Client: The target is a rubrerythrin family protein from Bacillales.

Target sequence: MDEKQRQRVIRELNRFLRGRYMGIHQYEYLISHAKEPKVRELLQEFQQHAKLGAQKIAKRIQDLGGQAVDGVGVMGELREWMQTFREPPQNSRDILHDALLGENKYGIHFSHRMVAGDLDEESKRIVDTVLEEDQKRVDQLKKQLQLLPTP

Starting minibinder: SRVKRELSKAIFFFKFYLKILLLDVDDDDDDDDDDDDIKEKTVKDIKALRKEFKEDVKEILKQLQ

Predicted starting complex, target first:
């Protein structure tokens, strides 16, 4: 892999990583509003797993000789989110629905666009692994929503 | 309402990812190398993001029907 390609891969992985950190912060927001212990613990589990995924991306950036962005870089956007959404999720169904939407649309579909087309094979494998883990969390959230008793 | 919340979320994430892509354009002011290729790929990514956002909004608004 030549130097120009390596720098492009680092750039794209950092674009992807910023989205990962935003997702981790979204979990923190939802956890803080989860009143039901089972829901809170599920979200804590998902957040921990998402942090491990972000670490895999950060490690790949570092192995390529780049500098991985950290989660502080998106704290301004998180603050804007909290101001924009003054009405927090009010119940377990709304919390799980917010988590599902965040993982499915904005974690998988939008963030995959951040890295389309320029990754070397190893970096692509790592991104695909992280996205597959995201899909498993999506599947679990869909199942949990189907088990809730209200419409 | 749920539709209003979903629409606000779609707008927020569109702006979030757009800002990320624009950071790459601002960093590439060097004229010597393949910087034009990087900018072109970034513009292509922005167009794709805009298309995804438009589809997202359509889907959300169908819930009002």
């Amino acid at each position: 892999m030549d130097e120009k390609q390596r720098q492009r891969v680092i750039r794209e992985l950092n674009r992807f990583l910023r989205g990962r950190y935003m997702g981790i912060h979204q979990y923190e927001y939802l956890i803080s509003h989860a009143k039901e212990p089972k829901v809170r613990e599920l979200l804590q589990e998902f957040q921990q797993h998402a942090k491990l995924g972000a670490q895999k991306i950060a490690k790949r950036i570092q192995d390529l000789g780049g500098q991985a962005v950290d989660g502080v870089g998106v704290m301004g956007e998180l603050r804007e989110w909290m101001q924009t959404f003054r009405e927090p999720p009010q119940n377990s169904r709304d919390i799980l629905h917010d988590a599902l939407l965040g993982e499915n649309k904005y974690g998988i579909h939008f963030s995959h666009r951040m890295v389309a087309g320029d990754l070397d094979e190893e970096s692509k494998r790592i991104v695909d692994t992280v996205l597959e883990e995201d899909q498993k969390r999506v599947d679990q959230l869909k199942k949990q929503l189907q088990l809730l008793p209200t419409p | 309402s749920r539709v209003k919340r979903e629409l606000s979320k779609a707008i927020f994430f569109f702006k979030f990812y757009l800002k990320i892509l624009l950071l790459d354009v601002d960093d590439d002011d060097d004229d010597d190398d393949d910087d034009d290729d990087i900018k072109e790929k970034t513009v292509k990514d922005i167009k794709a993001l805009r298309k995804e956002f438009k589809e997202d909004v359509k889907e959300i608004l169908k819930q009002l029907q």

Consultant: Every structure and binding outcome here is a prediction from a modelled interface, not a measurement.

Client: What happens with D34Q, in the binder's loop?

Consultant: Predicted binding stays about the same, so the starting design remains the incumbent. Asp34 forms a salt bridge with target Lys4, whereas neutral Gln34 only grazes it. That charge pair seems to contribute little, as is common in exposed loops.

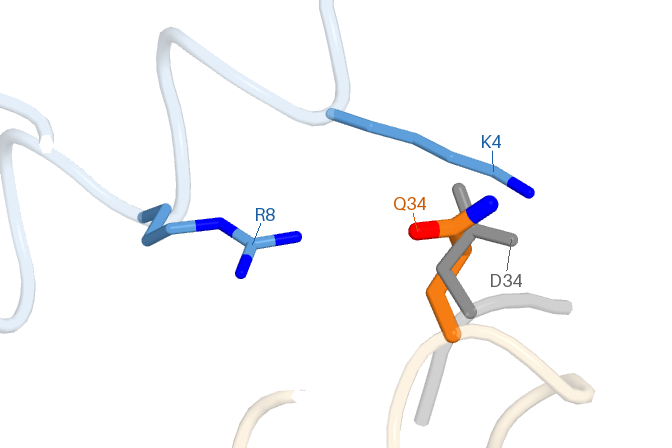
D34Q, with the old side chain in gray, the new one in orange, and target Lys4 and Arg8 in blue. Here and below, any dashes link polar atoms that lie close in one sampled model; the text counts only contacts that most of the models share.

Client: And R5Y, in the first helix?

Consultant: The calculation has no real preference, and the change is set aside. Arg5 pairs with target Asp98 and rests against Phe85 and Pro89. Tyr5 hydrogen-bonds to Asp98 instead and lies along target Glu87, Pro88, Pro89 and Asp94. Binder Glu6 meanwhile loses its hold on target His97, so gains and losses may cancel.

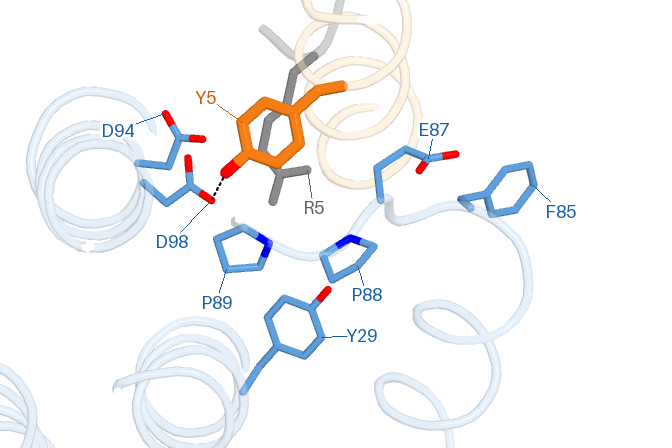
R5Y with target Phe85, Glu87, Pro88, Pro89, Asp94 and Asp98.

Client: How does K41R, in the second helix, fare?

Consultant: It is predicted to boost binding, and this candidate becomes the incumbent. Lys41 hardly reaches target Arg8 and Asp118, while Arg41 makes a salt bridge with target Glu12. Arginine's longer reach and broad charged tip probably make that pairing possible.

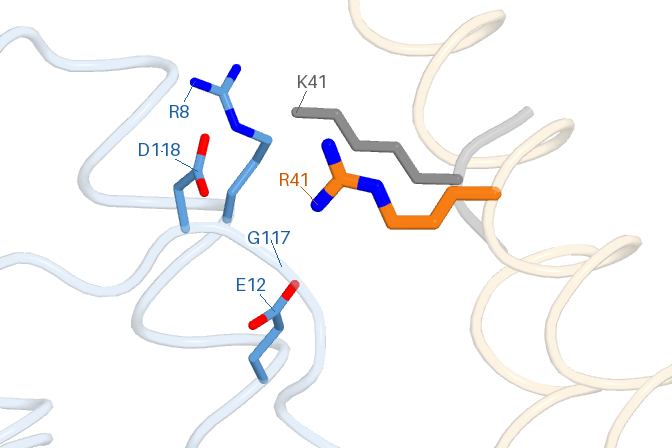
K41R with target Arg8, Glu12, Gly117 and Asp118.

Client: What about D56G, further along that helix?

Consultant: This candidate is expected to be a far weaker binder. Asp56 forms a salt bridge with target Lys105. With glycine there is no reliable placement of the binder, so new contacts cannot be described. Losing the charge pair and loosening the helix could both contribute.

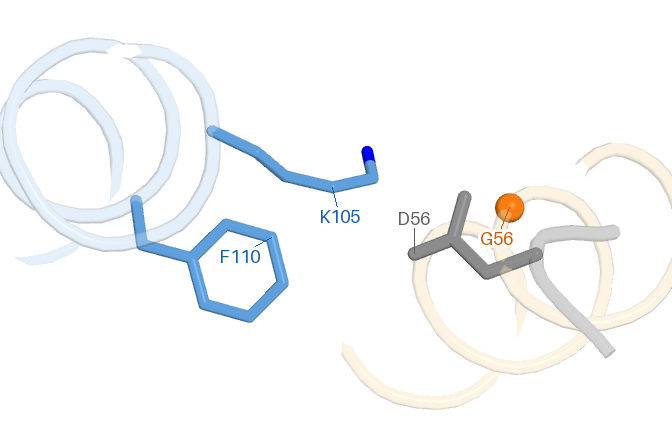
D56G laid onto the earlier design's pose, with target Lys105 and Phe110.

Client: Back in the loop, what does D32Q do?

Consultant: It comes out about level with the incumbent and is not kept. Asp32 has a salt bridge to target Lys4, and Gln32 finds no lasting partner. Once again, a loop charge paired with Lys4 looks dispensable.

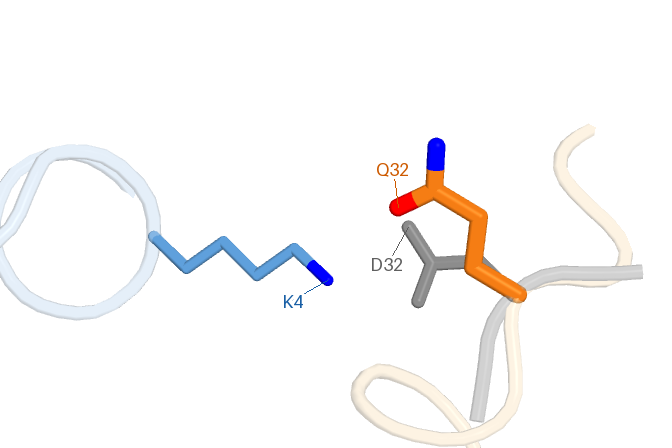
D32Q with target Lys4.

Client: And F13N, in the first helix?

Consultant: The modelled interface deteriorates. Phe13 sits against target Met22, Gln26 and Tyr106. Asn13 keeps Tyr106 and touches target Phe110 but gives up the other two, and binder Lys9 loses its contacts with Gln26 and Tyr106. A small polar amide probably fills this largely nonpolar patch less well than a ring.

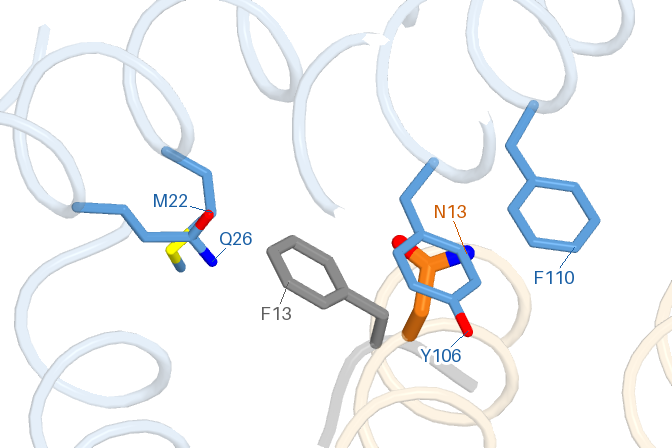
F13N with target Met22, Gln26, Tyr106 and Phe110.

Client: What comes of I20Q, two turns further on?

Consultant: It is disfavored by the calculation. Ile20 lies against target Arg15 and Arg18, while Gln20 retains only Arg18. Arginine has a hydrocarbon stem beneath its charge, which may explain why a nonpolar neighbor suits this spot.

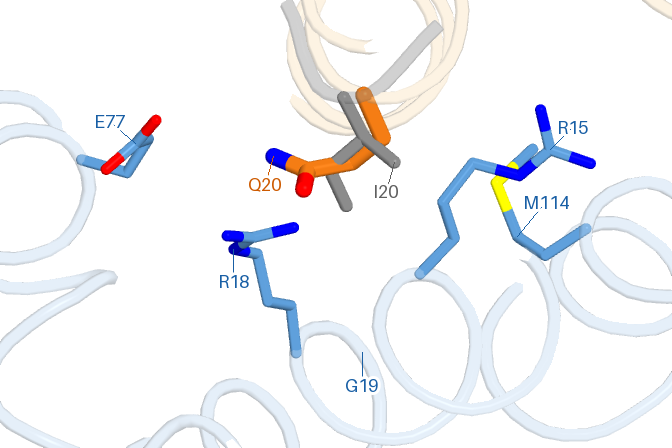
I20Q with target Arg15, Arg18, Gly19, Glu77 and Met114.

Client: How about K9M, in the same helix?

Consultant: This candidate is expected to be a stronger binder, so K9M joins K41R in the incumbent. Lys9 hydrogen-bonds to target Gln26 and contacts Asp98, Leu101 and Tyr106. Met9 gives up the hydrogen bond, keeps the other three and adds target Trp81. It likely offers similar length and flexibility without placing a charge among hydrophobic residues.

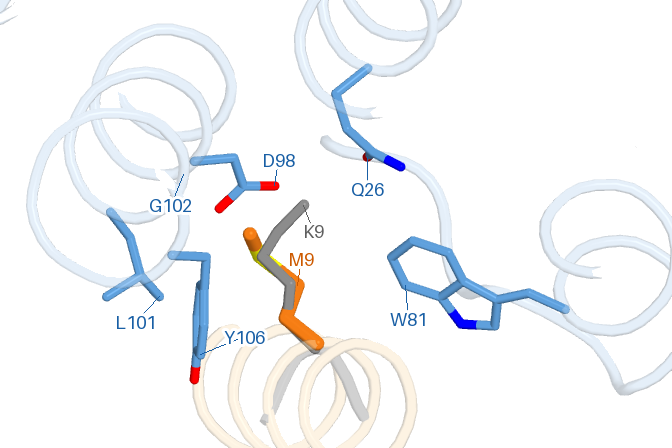
K9M with target Gln26, Trp81, Asp98, Leu101 and Tyr106.

Client: What does E6Y do, a turn earlier?

Consultant: It is predicted to diminish binding. Glu6 hydrogen-bonds to target His97 and leans on Leu101. Tyr6 still bonds to His97 but loses Leu101, while binder Arg2 and Arg5 shed contacts. The bulky ring may unsettle this end of the helix, and the hydrogen bond alone appears insufficient.

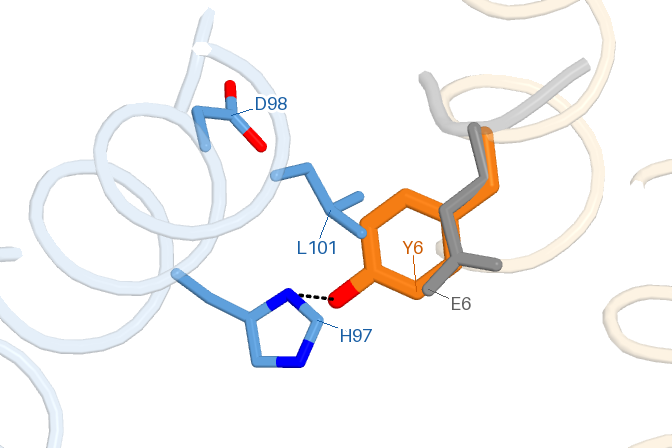
E6Y with target His97, Asp98 and Leu101.

Client: And E6L at the same position?

Consultant: That is also inferior by the score. Leu6 cannot hydrogen-bond to target His97 and only brushes it and Leu101. Binder Ser8 also loses a hydrogen bond to target Trp81. Glutamate's advantage over both replacements may be that it engages His97 and Leu101 together.

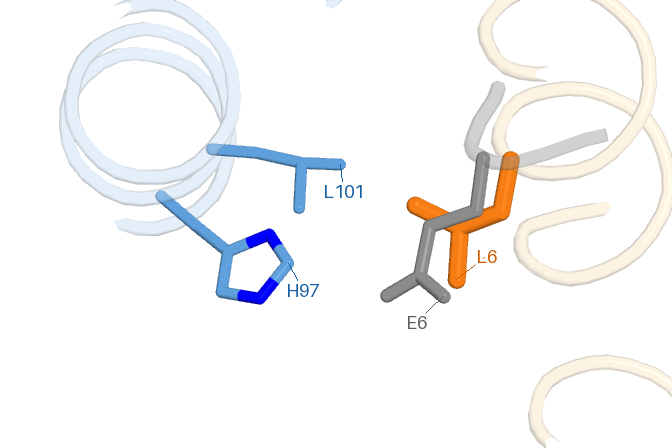
E6L with target His97 and Leu101.

Client: What about A10R, also in the first helix?

Consultant: The calculation disfavors it. Ala10 makes only light contact with target Tyr106. Arg10 brings a positive charge close to target Lys105, and the bond between binder Glu6 and target His97 disappears. Repulsion is a plausible cause, perhaps along with the added bulk.

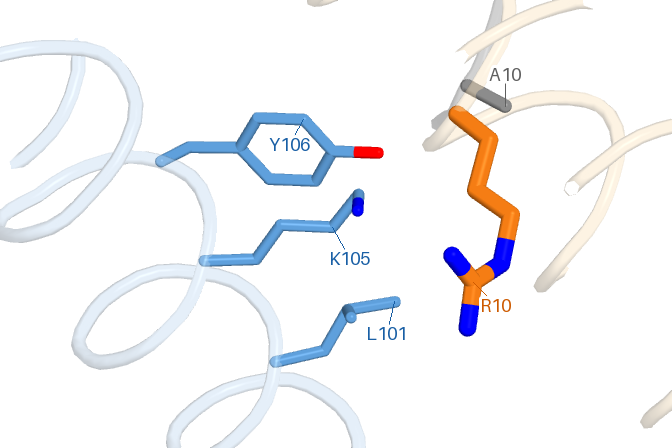
A10R with target Leu101, Lys105 and Tyr106.

Client: How does the loop change D35E compare?

Consultant: Predicted binding is essentially unchanged, and the incumbent stands. Neither Asp35 nor Glu35 holds a consistent contact with the target in this comparison, so lengthening the acid by one carbon presumably has little to act on.

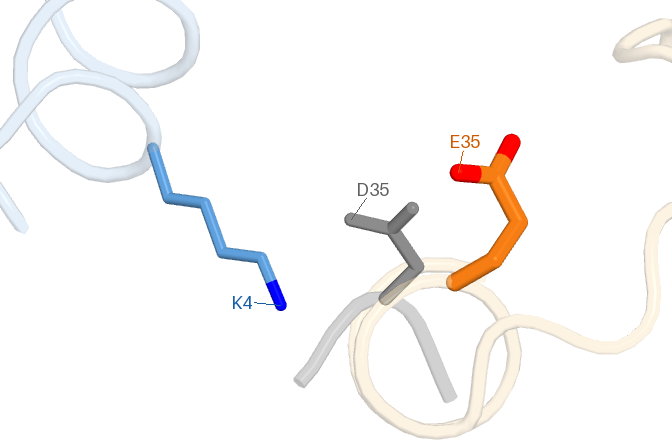
D35E with target Lys4.

Client: And F12Y, in the first helix?

Consultant: A weaker binder is expected. Phe12 nestles among target Met22, Glu77, Leu78 and Trp81, whereas Tyr12 keeps only Met22 and Trp81. Binder Ser8 and Met9 also lose their contacts with Trp81. The added hydroxyl may be hard to accommodate, shifting the ring and its neighbors.

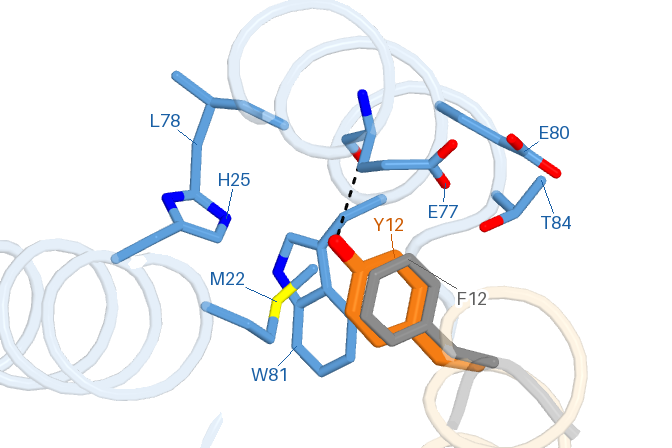
F12Y with target Met22, Glu77, Leu78 and Trp81.

Client: Returning to binder position 9, what does M9I give?

Consultant: The modelled interface deteriorates, so methionine stays. Like Met9, Ile9 touches target Trp81, Leu101 and Tyr106, but it trades Asp98 for Phe85, and the start of the binder loses contacts with target Glu87. Hydrophobicity alone seems not to be enough here; a flexible, unbranched chain probably fits better.

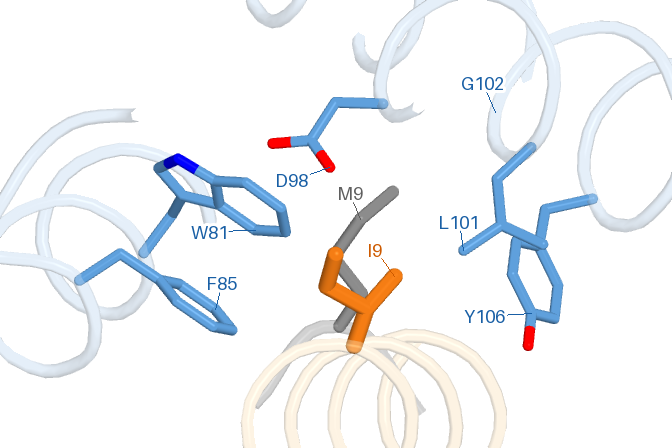
M9I with target Trp81, Phe85, Asp98, Leu101 and Tyr106.

Client: What about Y17L, further along that helix?

Consultant: It is predicted to diminish binding sharply. Tyr17 hydrogen-bonds to the backbone of target Tyr106 while its ring rests against Phe110 and Met114. Leu17 retains only Phe110. Tyrosine looks like an anchor, though this change cannot separate the value of its hydroxyl from that of its ring.

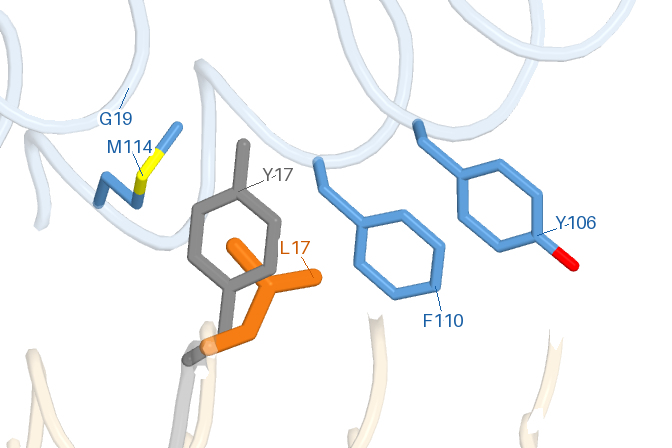
Y17L with target Gly19, Tyr106, Phe110 and Met114.

Client: And I38F, early in the second helix?

Consultant: The modelled interface improves, and I38F is carried forward with K9M and K41R. Ile38 contacts only target Arg8, while Phe38 spreads across Arg8, Arg11, Glu12 and Arg15. The broad ring probably covers the hydrocarbon portions of these charged side chains, and aromatic faces also pair well with arginine.

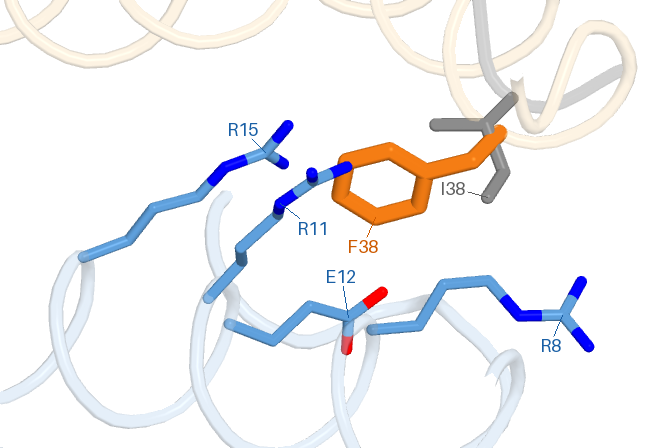
I38F with target Arg8, Arg11, Glu12 and Arg15.

Client: How does E6L fare on this incumbent?

Consultant: It is again inferior by the score. Glu6's hydrogen bond to target His97 and its packing against Leu101 give way to glancing contacts with those residues and Asp98. Binder Arg2 also loses His97. The same outcome in two backgrounds strengthens the case for glutamate.

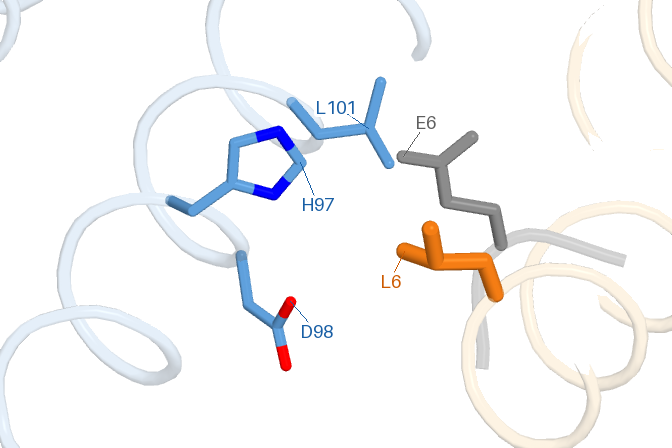
E6L with target His97, Asp98 and Leu101.

Client: What does D45Q do, in the second helix?

Consultant: The calculation rates it about even, so it is not adopted. Asp45 only skims target Arg15 and Arg113. Gln45 hydrogen-bonds to Arg15 and to the backbone of target Arg113 and Met114. The contacts do not clearly explain the lack of gain, although binder Arg41 now sits near the like charge of target Arg8.

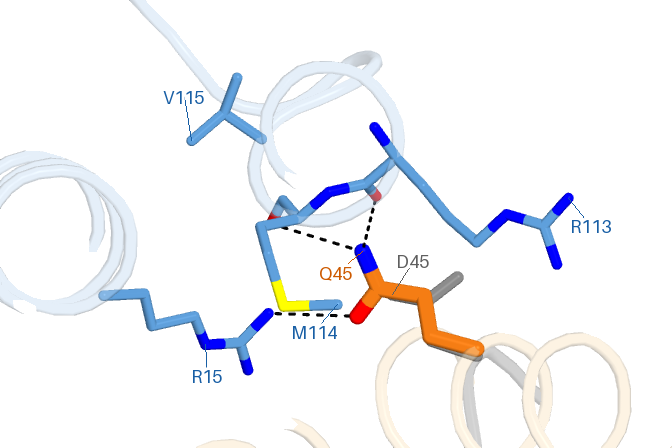
D45Q with target Arg15, Arg113, Met114 and Val115.

Client: Which design is best overall?

Consultant: The one carrying K9M+I38F+K41R. It is expected to be a far stronger binder than the starting design, and its interface is predicted with confidence.

Its sequence: SRVKRELSMAIFFFKFYLKILLLDVDDDDDDDDDDDDFKERTVKDIKALRKEFKEDVKEILKQLQ

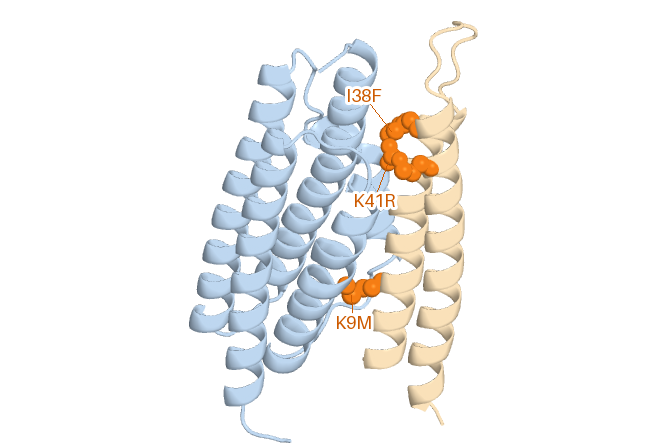
The whole final complex, with the target in pale blue, the binder in pale orange and the K9M+I38F+K41R side chains as orange spheres.

Client: So what does this target want from a binder?

Consultant: The predictions favor a hydrophobic face on the binder's first helix. Tyr17 stands out, bonding to the backbone of target Tyr106 and covering Phe110 and Met114. Phenylalanines at 12 and 13 suit the patch around target Met22, Trp81 and Tyr106, with flexible methionine at 9 beside them and isoleucine at 20 against target Arg15 and Arg18. On the second helix, an aromatic ring at 38 suits the charged surface from target Arg8 to Arg15.

Around that core, they favor specific polar partners: binder Glu6 for target His97, Arg41 for target Glu12, and Asp56 for target Lys105. The loop changes, tyrosine at 5 and extra hydrogen bonds at 45 make little predicted difference.

They disfavor polar replacements at binder positions 12, 13 and 20, isoleucine at 9, tyrosine or leucine at 6, and arginine at 10 near target Lys105. Above all, they disfavor leucine at 17 and glycine at 56.